# Side-chain choices in a nanobody against a DUF3572 protein

The starting design was a 126-residue nanobody that sat with all three CDR loops against a mostly helical surface of its target, a DUF3572 domain-containing protein from Rhodospirillales. All structures and binding changes here came from computational prediction, not experiment.

Target sequence: MDPFKTYEPKPRPVAMKMTPGDAETIALQVVAWIIGDDTMRDRFISITGCGADDLRNRIDQPAFLGSVLDFLLADESSVLAFADHVGLPPDVAMMARAKLPGWSAPN

Starting nanobody: QVQLVESGGGPVEAGGSLRLSCAASGRTSSIVLMAWFRQAPGKEREFLSVLLGDDFPLSIADSVKGRFTMSRDPAKITVYLQMNGLKPEDTAVYYCAALRLSDRVRLSSPESYNDWGQGTQVTVSS

A model of the two together, with the target as the first chain:
Amino acid sequence: MDPFKTYEPKPRPVAMKMTPGDAETIALQVVAWIIGDDTMRDRFISITGCGADDLRNRIDQPAFLGSVLDFLLADESSVLAFADHVGLPPDVAMMARAKLPGWSAPN
Amino acid sequence: QVQLVESGGGPVEAGGSLRLSCAASGRTSSIVLMAWFRQAPGKEREFLSVLLGDDFPLSIADSVKGRFTMSRDPAKITVYLQMNGLKPEDTAVYYCAALRLSDRVRLSSPESYNDWGQGTQVTVSS
């Protein structure tokens, strides 16, 4: 990958000062993207067992939001597709994951 | 940097219906969620509904469940609140809110939302 290949951060780049609240909003965007895509939604339900009621009950929990990012981060092509969809840098999902409970370094 | 404009309020008879609209403009790509609130005279701002994605209602207040439905136009950054079976106790100013950045996300808490419209008055007569 060309190190000067720009992602096109908008006027407020998230990478410089990500707060736990920023990480929660990134995770919420991931959830929205997952449920808006039939393939991703079906895969998410199959892997996590998380249905609509579980989602409503847990969406405010930072640990749950972290687990959604774990789901995304398990597949690099999904990470790239998400980042392209929301117009954010490709590393934003990993940065967000690090700010939410239950994070541990990949093996 | 996001502007929200509610419309569709007004007087209505008990049992009637109204559809509120909220149009977003400005830096709308930064919006994560949009929600409806209301504030009756002398009361605190009450959470009504929040929608995730195009058509997934994440939450709706018990007081309006079965009567109010939130939706969005998939082609635009516009959300709607369909209000059926209106009662005098639904009289309030109705607000649209957008979540972009938050110190802590609490979907039913007004403090989580960054941008607010000016509100639209709904008055339900008996």

Numbering runs sequentially along each chain rather than following an antibody scheme. Target residues are labelled as such; all others are the binder's.

In CDR1, Val32 rested on target Thr25 and Gln29. In CDR2, Leu52, Phe56 and Leu58 covered a hydrophobic patch including target Val31, Ile35, Leu55 and Ile59, while Pro57 made a backbone hydrogen bond to target Arg56. In CDR3, Arg104 formed a salt bridge with target Glu24, Val105 made a backbone hydrogen bond to that glutamate, and Leu107 lay against target Asp60.

Each variant was built on, and compared with, the best design so far, called the parent sequence.

## The CDR3 leucines and the CDR2 patch

Leu99Tyr + Leu107Gly replaced one leucine that grazed target Thr25 and another that contacted target Asp60. With both applied, predicted binding was greatly reduced. No reliable pose emerged, so neither the added bulk nor the deleted side chain could be singled out.

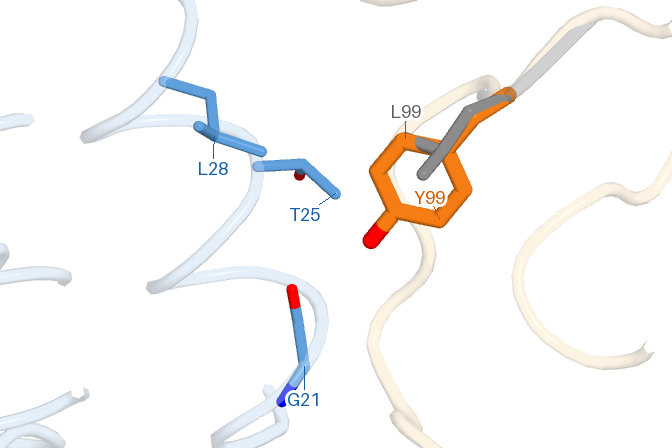
Leu99Tyr laid onto the earlier design's pose near target Gly21, Thr25 and Leu28, with the old side chain gray, the new one orange and target residues blue. Each close-up shows one of several predicted models, with close polar atoms joined by dashes; the description keeps to bonds found in a majority of the models.

Phe56Trp + Leu107Asn enlarged the ring lying against target Ile35, Ala52, Leu55 and Arg56, and made the contact with target Asp60 polar. The computed effect on binding was strongly detrimental. Again the pose was uncertain, leaving the cause open.

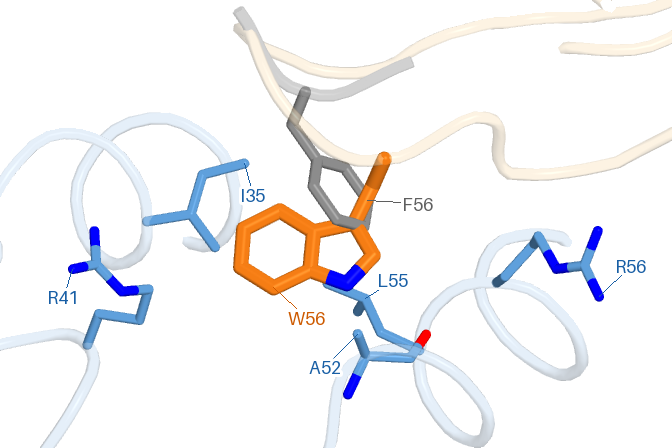
Phe56Trp with target Ile35, Arg41, Ala52, Leu55 and Arg56.

Phe56Leu alone put a smaller, aliphatic side chain against those same four target residues. Predicted binding went down. There was no dependable pose to inspect, but hydrophobicity alone was apparently not enough here.

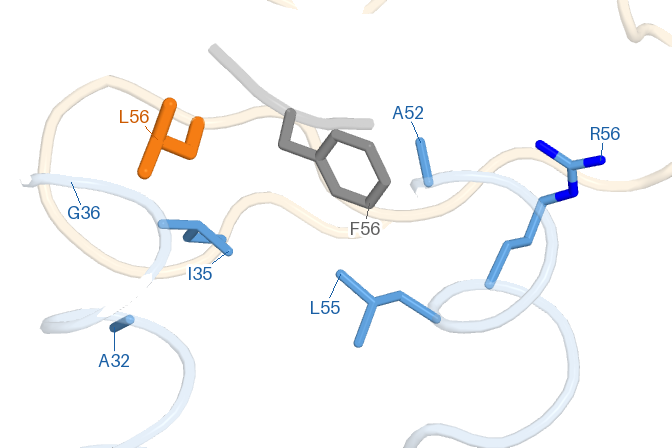
Phe56Leu with target Ala32, Ile35, Gly36, Ala52, Leu55 and Arg56.

Leu52Met + Leu101Tyr changed a leucine touching target Val31, Ala32 and Ile35, and another that only brushed target Asp22 and Thr25. Under this variant, the modelled interaction was favoured, and it became the parent sequence. Met52 kept the old contacts and added target Leu28 and Ile59, plausibly because its longer, flexible chain reached farther across the patch. Tyr101 settled on target Thr25, which also gained a backbone hydrogen bond from Ser102. Either substitution could have contributed.

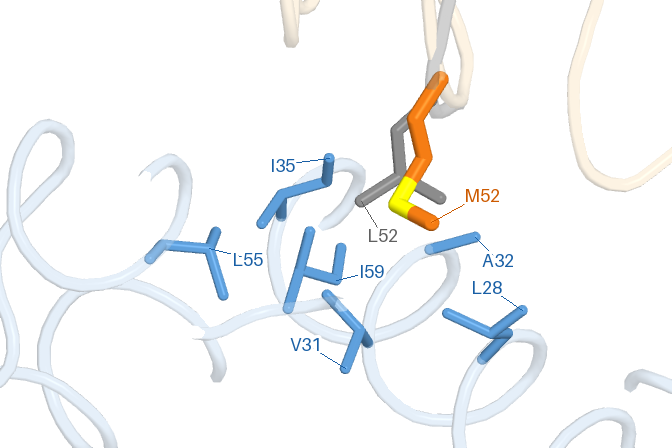
Leu52Met with target Leu28, Val31, Ala32, Ile35, Leu55 and Ile59.

Phe56Tyr added a hydroxyl to the ring contacting target Ile35, Ala52, Leu55 and Arg56. All told, the variant was predicted to bind more weakly. Tyrosine kept only target Ile35 and picked up target Arg41, and Pro57 lost its hydrogen bond despite some new packing elsewhere. The hydroxyl may have been hard to accommodate in the original site.

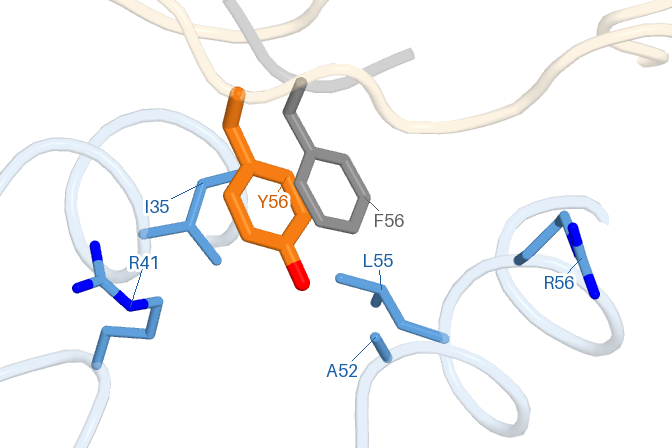
Phe56Tyr with target Ile35, Arg41, Ala52, Leu55 and Arg56.

Phe56Leu was then tried in the Met52 and Tyr101 background, where the ring had the same four partners. It made a much looser binder in the prediction. The pose moved and leucine retained only target Ile35, suggesting that it could not span the surface a flat ring covered.

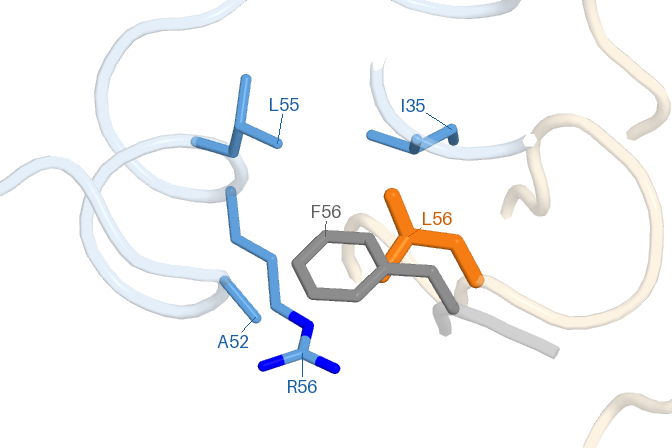
Phe56Leu with target Ile35, Ala52, Leu55 and Arg56.

## Along the target helix around Thr25

Tyr101Leu reverted the residue resting on target Thr25 while leaving Met52 in place. With it applied, expected binding was reduced. Leucine touched target Asp22 and Thr25, and Asp103 gained a backbone hydrogen bond to target Gly21, so the contacts did not explain the drop. The reversion did indicate that tyrosine was contributing in this background.

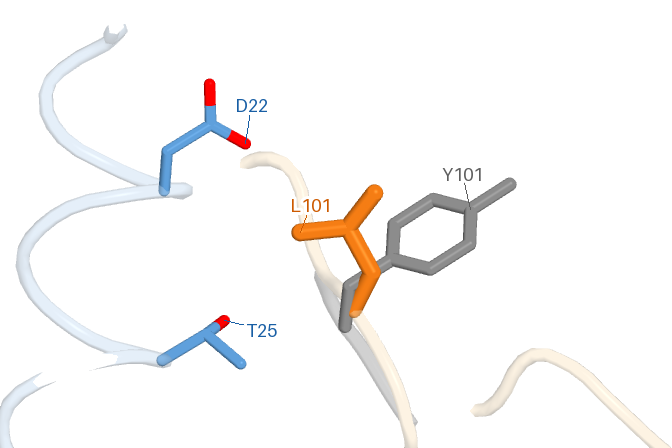
Tyr101Leu with target Asp22 and Thr25.

Val32Ile added one carbon to a side chain that now lay against target Leu28 and Gln29. The predicted effect was favorable, and Ile32 was carried forward. Its partners stayed the same, so the likely benefit was fuller nonpolar packing with the same branched shape.

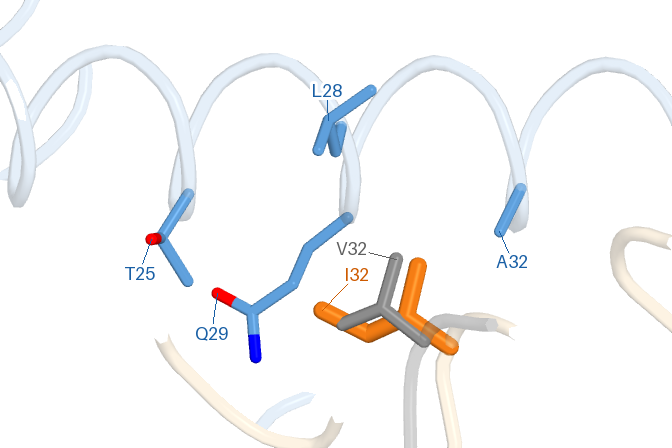
Val32Ile with target Thr25, Leu28, Gln29 and Ala32.

Ile32Thr + Arg104Lys altered that contact with target Leu28 and Gln29, along with an arginine that by now only skimmed target Gly21 and Glu24. Computed binding went down sharply. Threonine kept both partners and lysine remained marginally near target Glu24. A smaller, polar residue may have suited the target's leucine poorly, but the two effects were not separated.

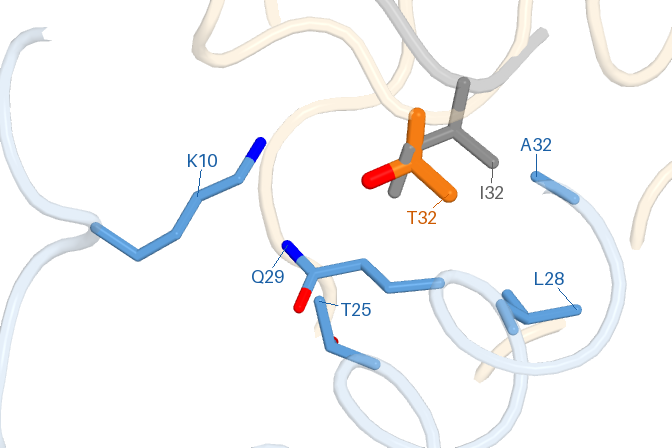
Ile32Thr with target Lys10, Thr25, Leu28, Gln29 and Ala32.

## Position 52 and its CDR2 neighbours

Met52Leu + Tyr101Leu restored both original leucines, replacing a methionine that spanned target Leu28, Val31, Ala32, Ile35 and Ile59 and a tyrosine on target Thr25. The modelled interaction was strongly disfavoured. In a displaced pose, Leu52 reached only target Val31 and Ala32, Leu101 scarcely met target Asp22, and Ser102 lost its hydrogen bond. The drop exceeded that for Tyr101Leu alone, hinting that methionine mattered too, although the parent sequences differed.

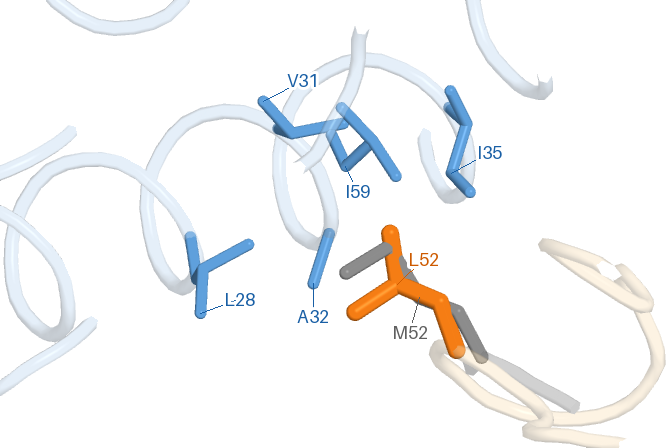
Met52Leu with target Leu28, Val31, Ala32, Ile35 and Ile59.

Met52Phe + Asp103Arg put a ring at that five-residue contact and reversed a negative charge sitting close to target Asp22. All told, predicted binding was far weaker. Phe52 kept all five partners, Arg103 hardly reached target Gly21 and Glu24, and Phe56 lost target Arg56. A rigid ring might have disturbed the neighbouring packing, but the arginine could equally have been responsible.

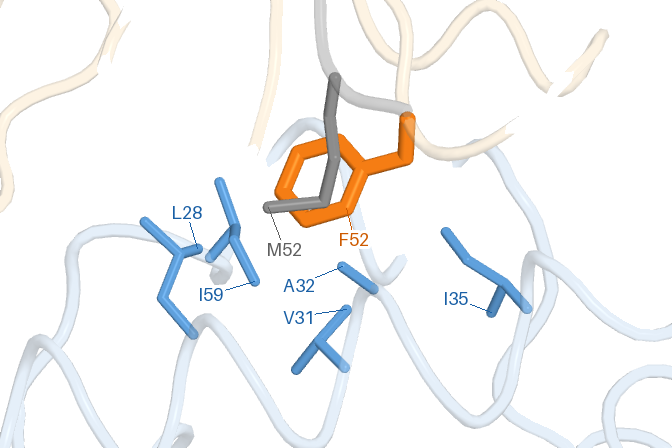
Met52Phe with target Leu28, Val31, Ala32, Ile35 and Ile59.

Met52Leu + Phe56Leu shortened the two side chains that together covered the patch from target Leu28 to Ile59. This likely made a much looser binder than the parent sequence. The nanobody shifted, leaving Leu52 on target Val31 and Ala32, and Leu56 on target Ile35 alone. Two leucines apparently left too much of the patch uncovered.

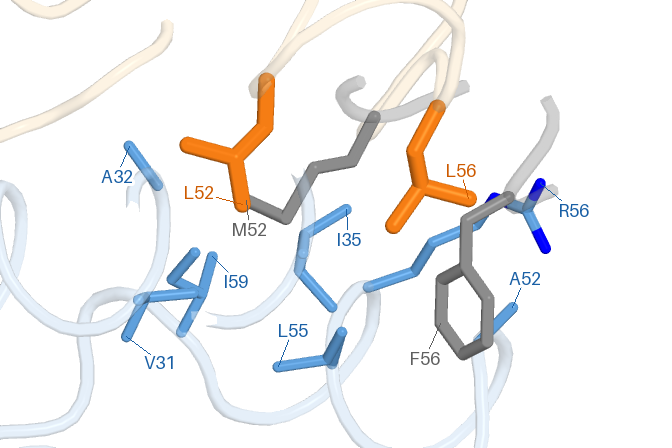
Met52Leu + Phe56Leu with target Val31, Ala32, Ile35, Ala52, Leu55, Arg56 and Ile59.

Pro57Leu replaced the residue whose backbone hydrogen-bonded to target Arg56. With it applied, predicted binding was enhanced, and this became the parent sequence. The bond persisted, Tyr101 gained target Gly21, and Met52 lost target Leu28. Leucine added no contact of its own, so releasing proline's backbone constraint may have let the loop settle better.

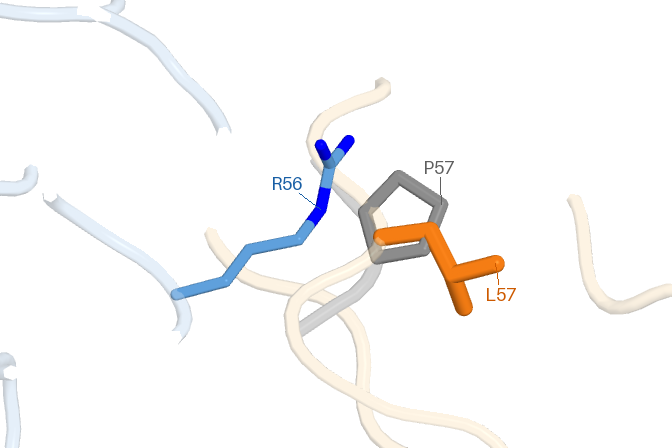
Pro57Leu with target Arg56.

Leu58Tyr enlarged the side chain lying on target Ile59. The computed effect was strongly detrimental. Tyr58 made a backbone hydrogen bond to target Arg56 but gave up the packing on target Ile59, while Phe56 traded target Arg56 for target Arg41. The larger ring probably unsettled the loop's fit.

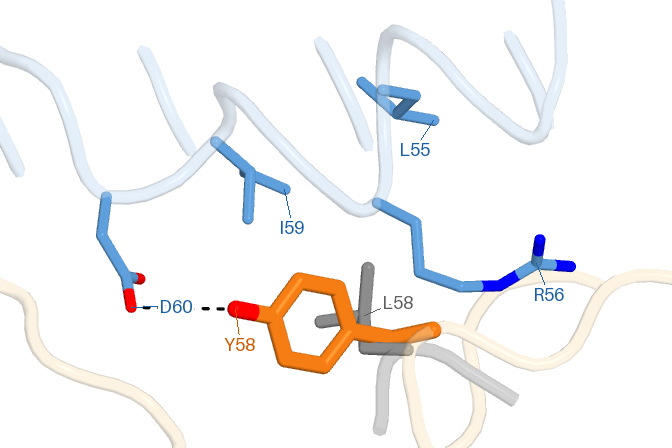
Leu58Tyr with target Leu55, Arg56, Ile59 and Asp60.

## Polar and nonpolar contacts across the site

Ile32Val + Ser102Phe trimmed the contact with target Leu28 and Gln29 and replaced the serine whose backbone bonded to target Thr25. Predicted binding fell steeply. Val32 kept its partners, but the pose changed, Phe102 only grazed target Thr25, and Tyr101 lost its hold on target Asp22 and Thr25. Phenylalanine may have been too bulky so near the helix, though valine had also been the less favoured residue at 32.

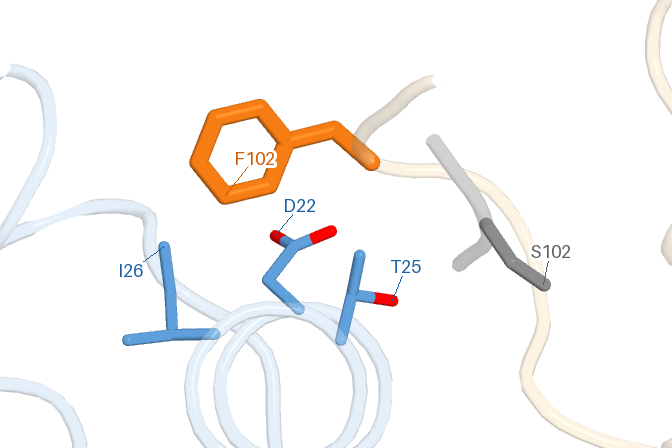
Ser102Phe with target Asp22, Thr25 and Ile26, with the old binder laid onto the new pose.

Phe56Asp exchanged the ring on target Ile35, Ala52, Leu55 and Arg56 for a short acid. The modelled interaction was heavily disfavoured. Aspartate touched only target Ile35 and formed no salt bridge with the nearby arginine, so it presumably brought a desolvation cost while covering little of the patch.

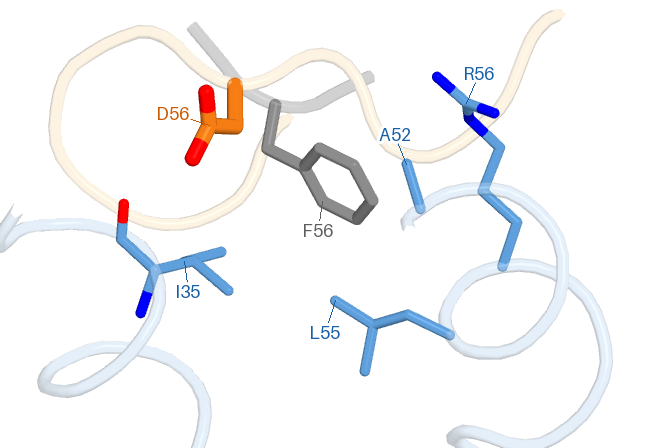
Phe56Asp with target Ile35, Ala52, Leu55 and Arg56.

Tyr101Glu replaced a ring that now contacted target Gly21, Asp22 and Thr25, with a hydrogen bond to the aspartate. All told, the variant was predicted to bind about the same, and the parent sequence kept tyrosine. Glutamate retained only target Thr25, so the ring's other contacts seemed dispensable. Given the earlier leucine result, this position may prefer a longer side chain with a polar tip.

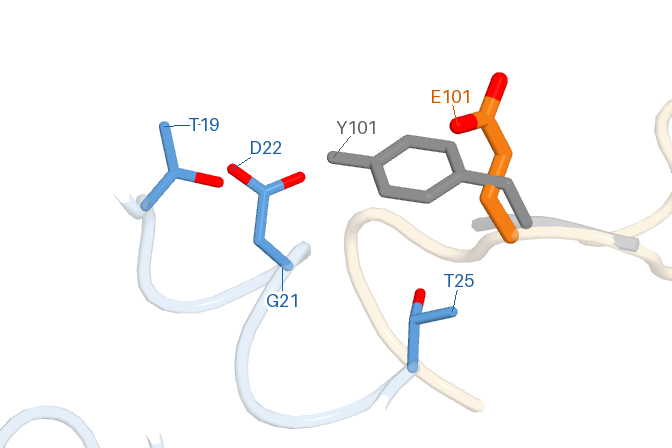
Tyr101Glu with target Thr19, Gly21, Asp22 and Thr25.

Ile32Gln introduced an amide where isoleucine met target Leu28 and Gln29. It made a much looser binder in the model. Glutamine kept only target Gln29, Met52 lost target Ile59, and Ser102 lost its hydrogen bond. Nonpolar packing on target Leu28 may have helped hold the other loops in place.

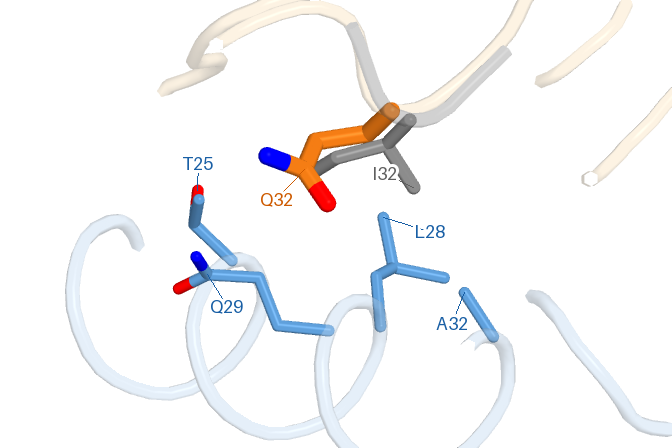
Ile32Gln with target Thr25, Leu28, Gln29 and Ala32.

Asp103Asn + Val105Leu neutralized an aspartate that brushed target Gly21 and lengthened a valine that contacted target Leu28 and bonded through its backbone to target Glu24. With both applied, predicted binding was enhanced, and both were kept. Asn103 settled on target Gly21, while Leu105 kept valine's contacts and added target Asp60. Ser102 and the Arg104 backbone gained hydrogen bonds to target Glu24. Less repulsion from the acidic helix and longer hydrophobic reach were both plausible causes, but neither was tested alone.

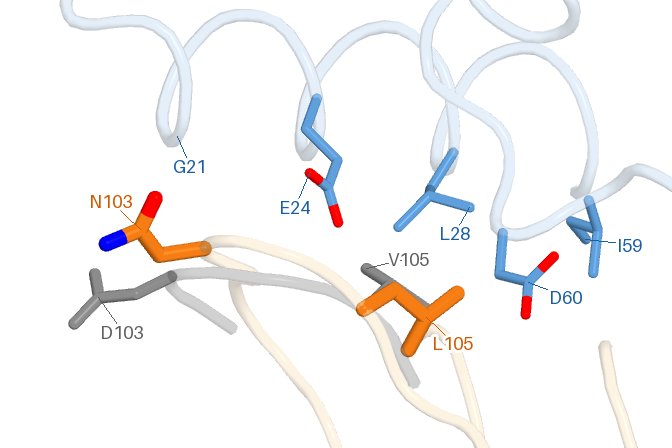
Val105Leu + Asp103Asn with target Gly21, Glu24, Leu28, Ile59 and Asp60.

## What the target wants from a binder

The best design overall carried Val32Ile + Leu52Met + Pro57Leu + Leu101Tyr + Asp103Asn + Val105Leu. Its predicted binding was far better than the start's, with a confidently modelled interface.

Final nanobody: QVQLVESGGGPVEAGGSLRLSCAASGRTSSIILMAWFRQAPGKEREFLSVLMGDDFLLSIADSVKGRFTMSRDPAKITVYLQMNGLKPEDTAVYYCAALRYSNRLRLSSPESYNDWGQGTQVTVSS

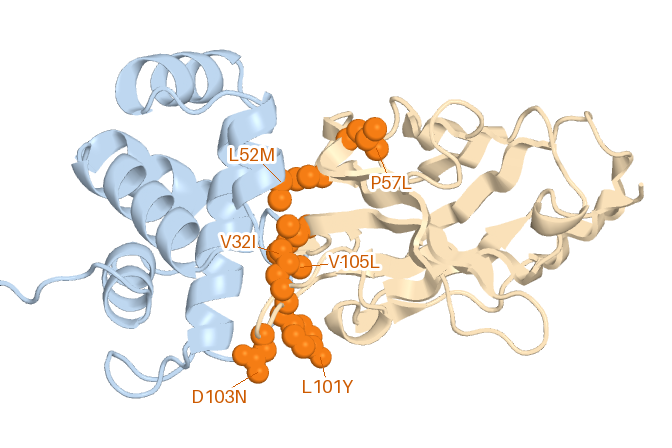
The whole final complex, with the target pale blue, the binder pale orange and side chains that differ from the start as orange spheres.

On the hydrophobic patch, the predictions favored phenylalanine at 56, against target Ile35, Ala52, Leu55 and Arg56; leucine, tyrosine and aspartate each fared worse. They favored leucine over proline at 57 and over tyrosine at 58, and isoleucine at 32 against target Leu28. Flexible methionine at 52 also appeared to suit the patch, though it was never changed alone.

Around target Gly21, Glu24 and Thr25, the predictions favored tyrosine or glutamate at 101 and, on evidence from paired substitutions, a small serine at 102, neutral asparagine at 103 and leucine at 105. Hydrogen bonds from this stretch to target Glu24 and Thr25, mostly through the backbone, looked worth preserving. The predictions argued against polar residues at 32, any of the tested replacements for Phe56, and added ring bulk at 58 and possibly 102.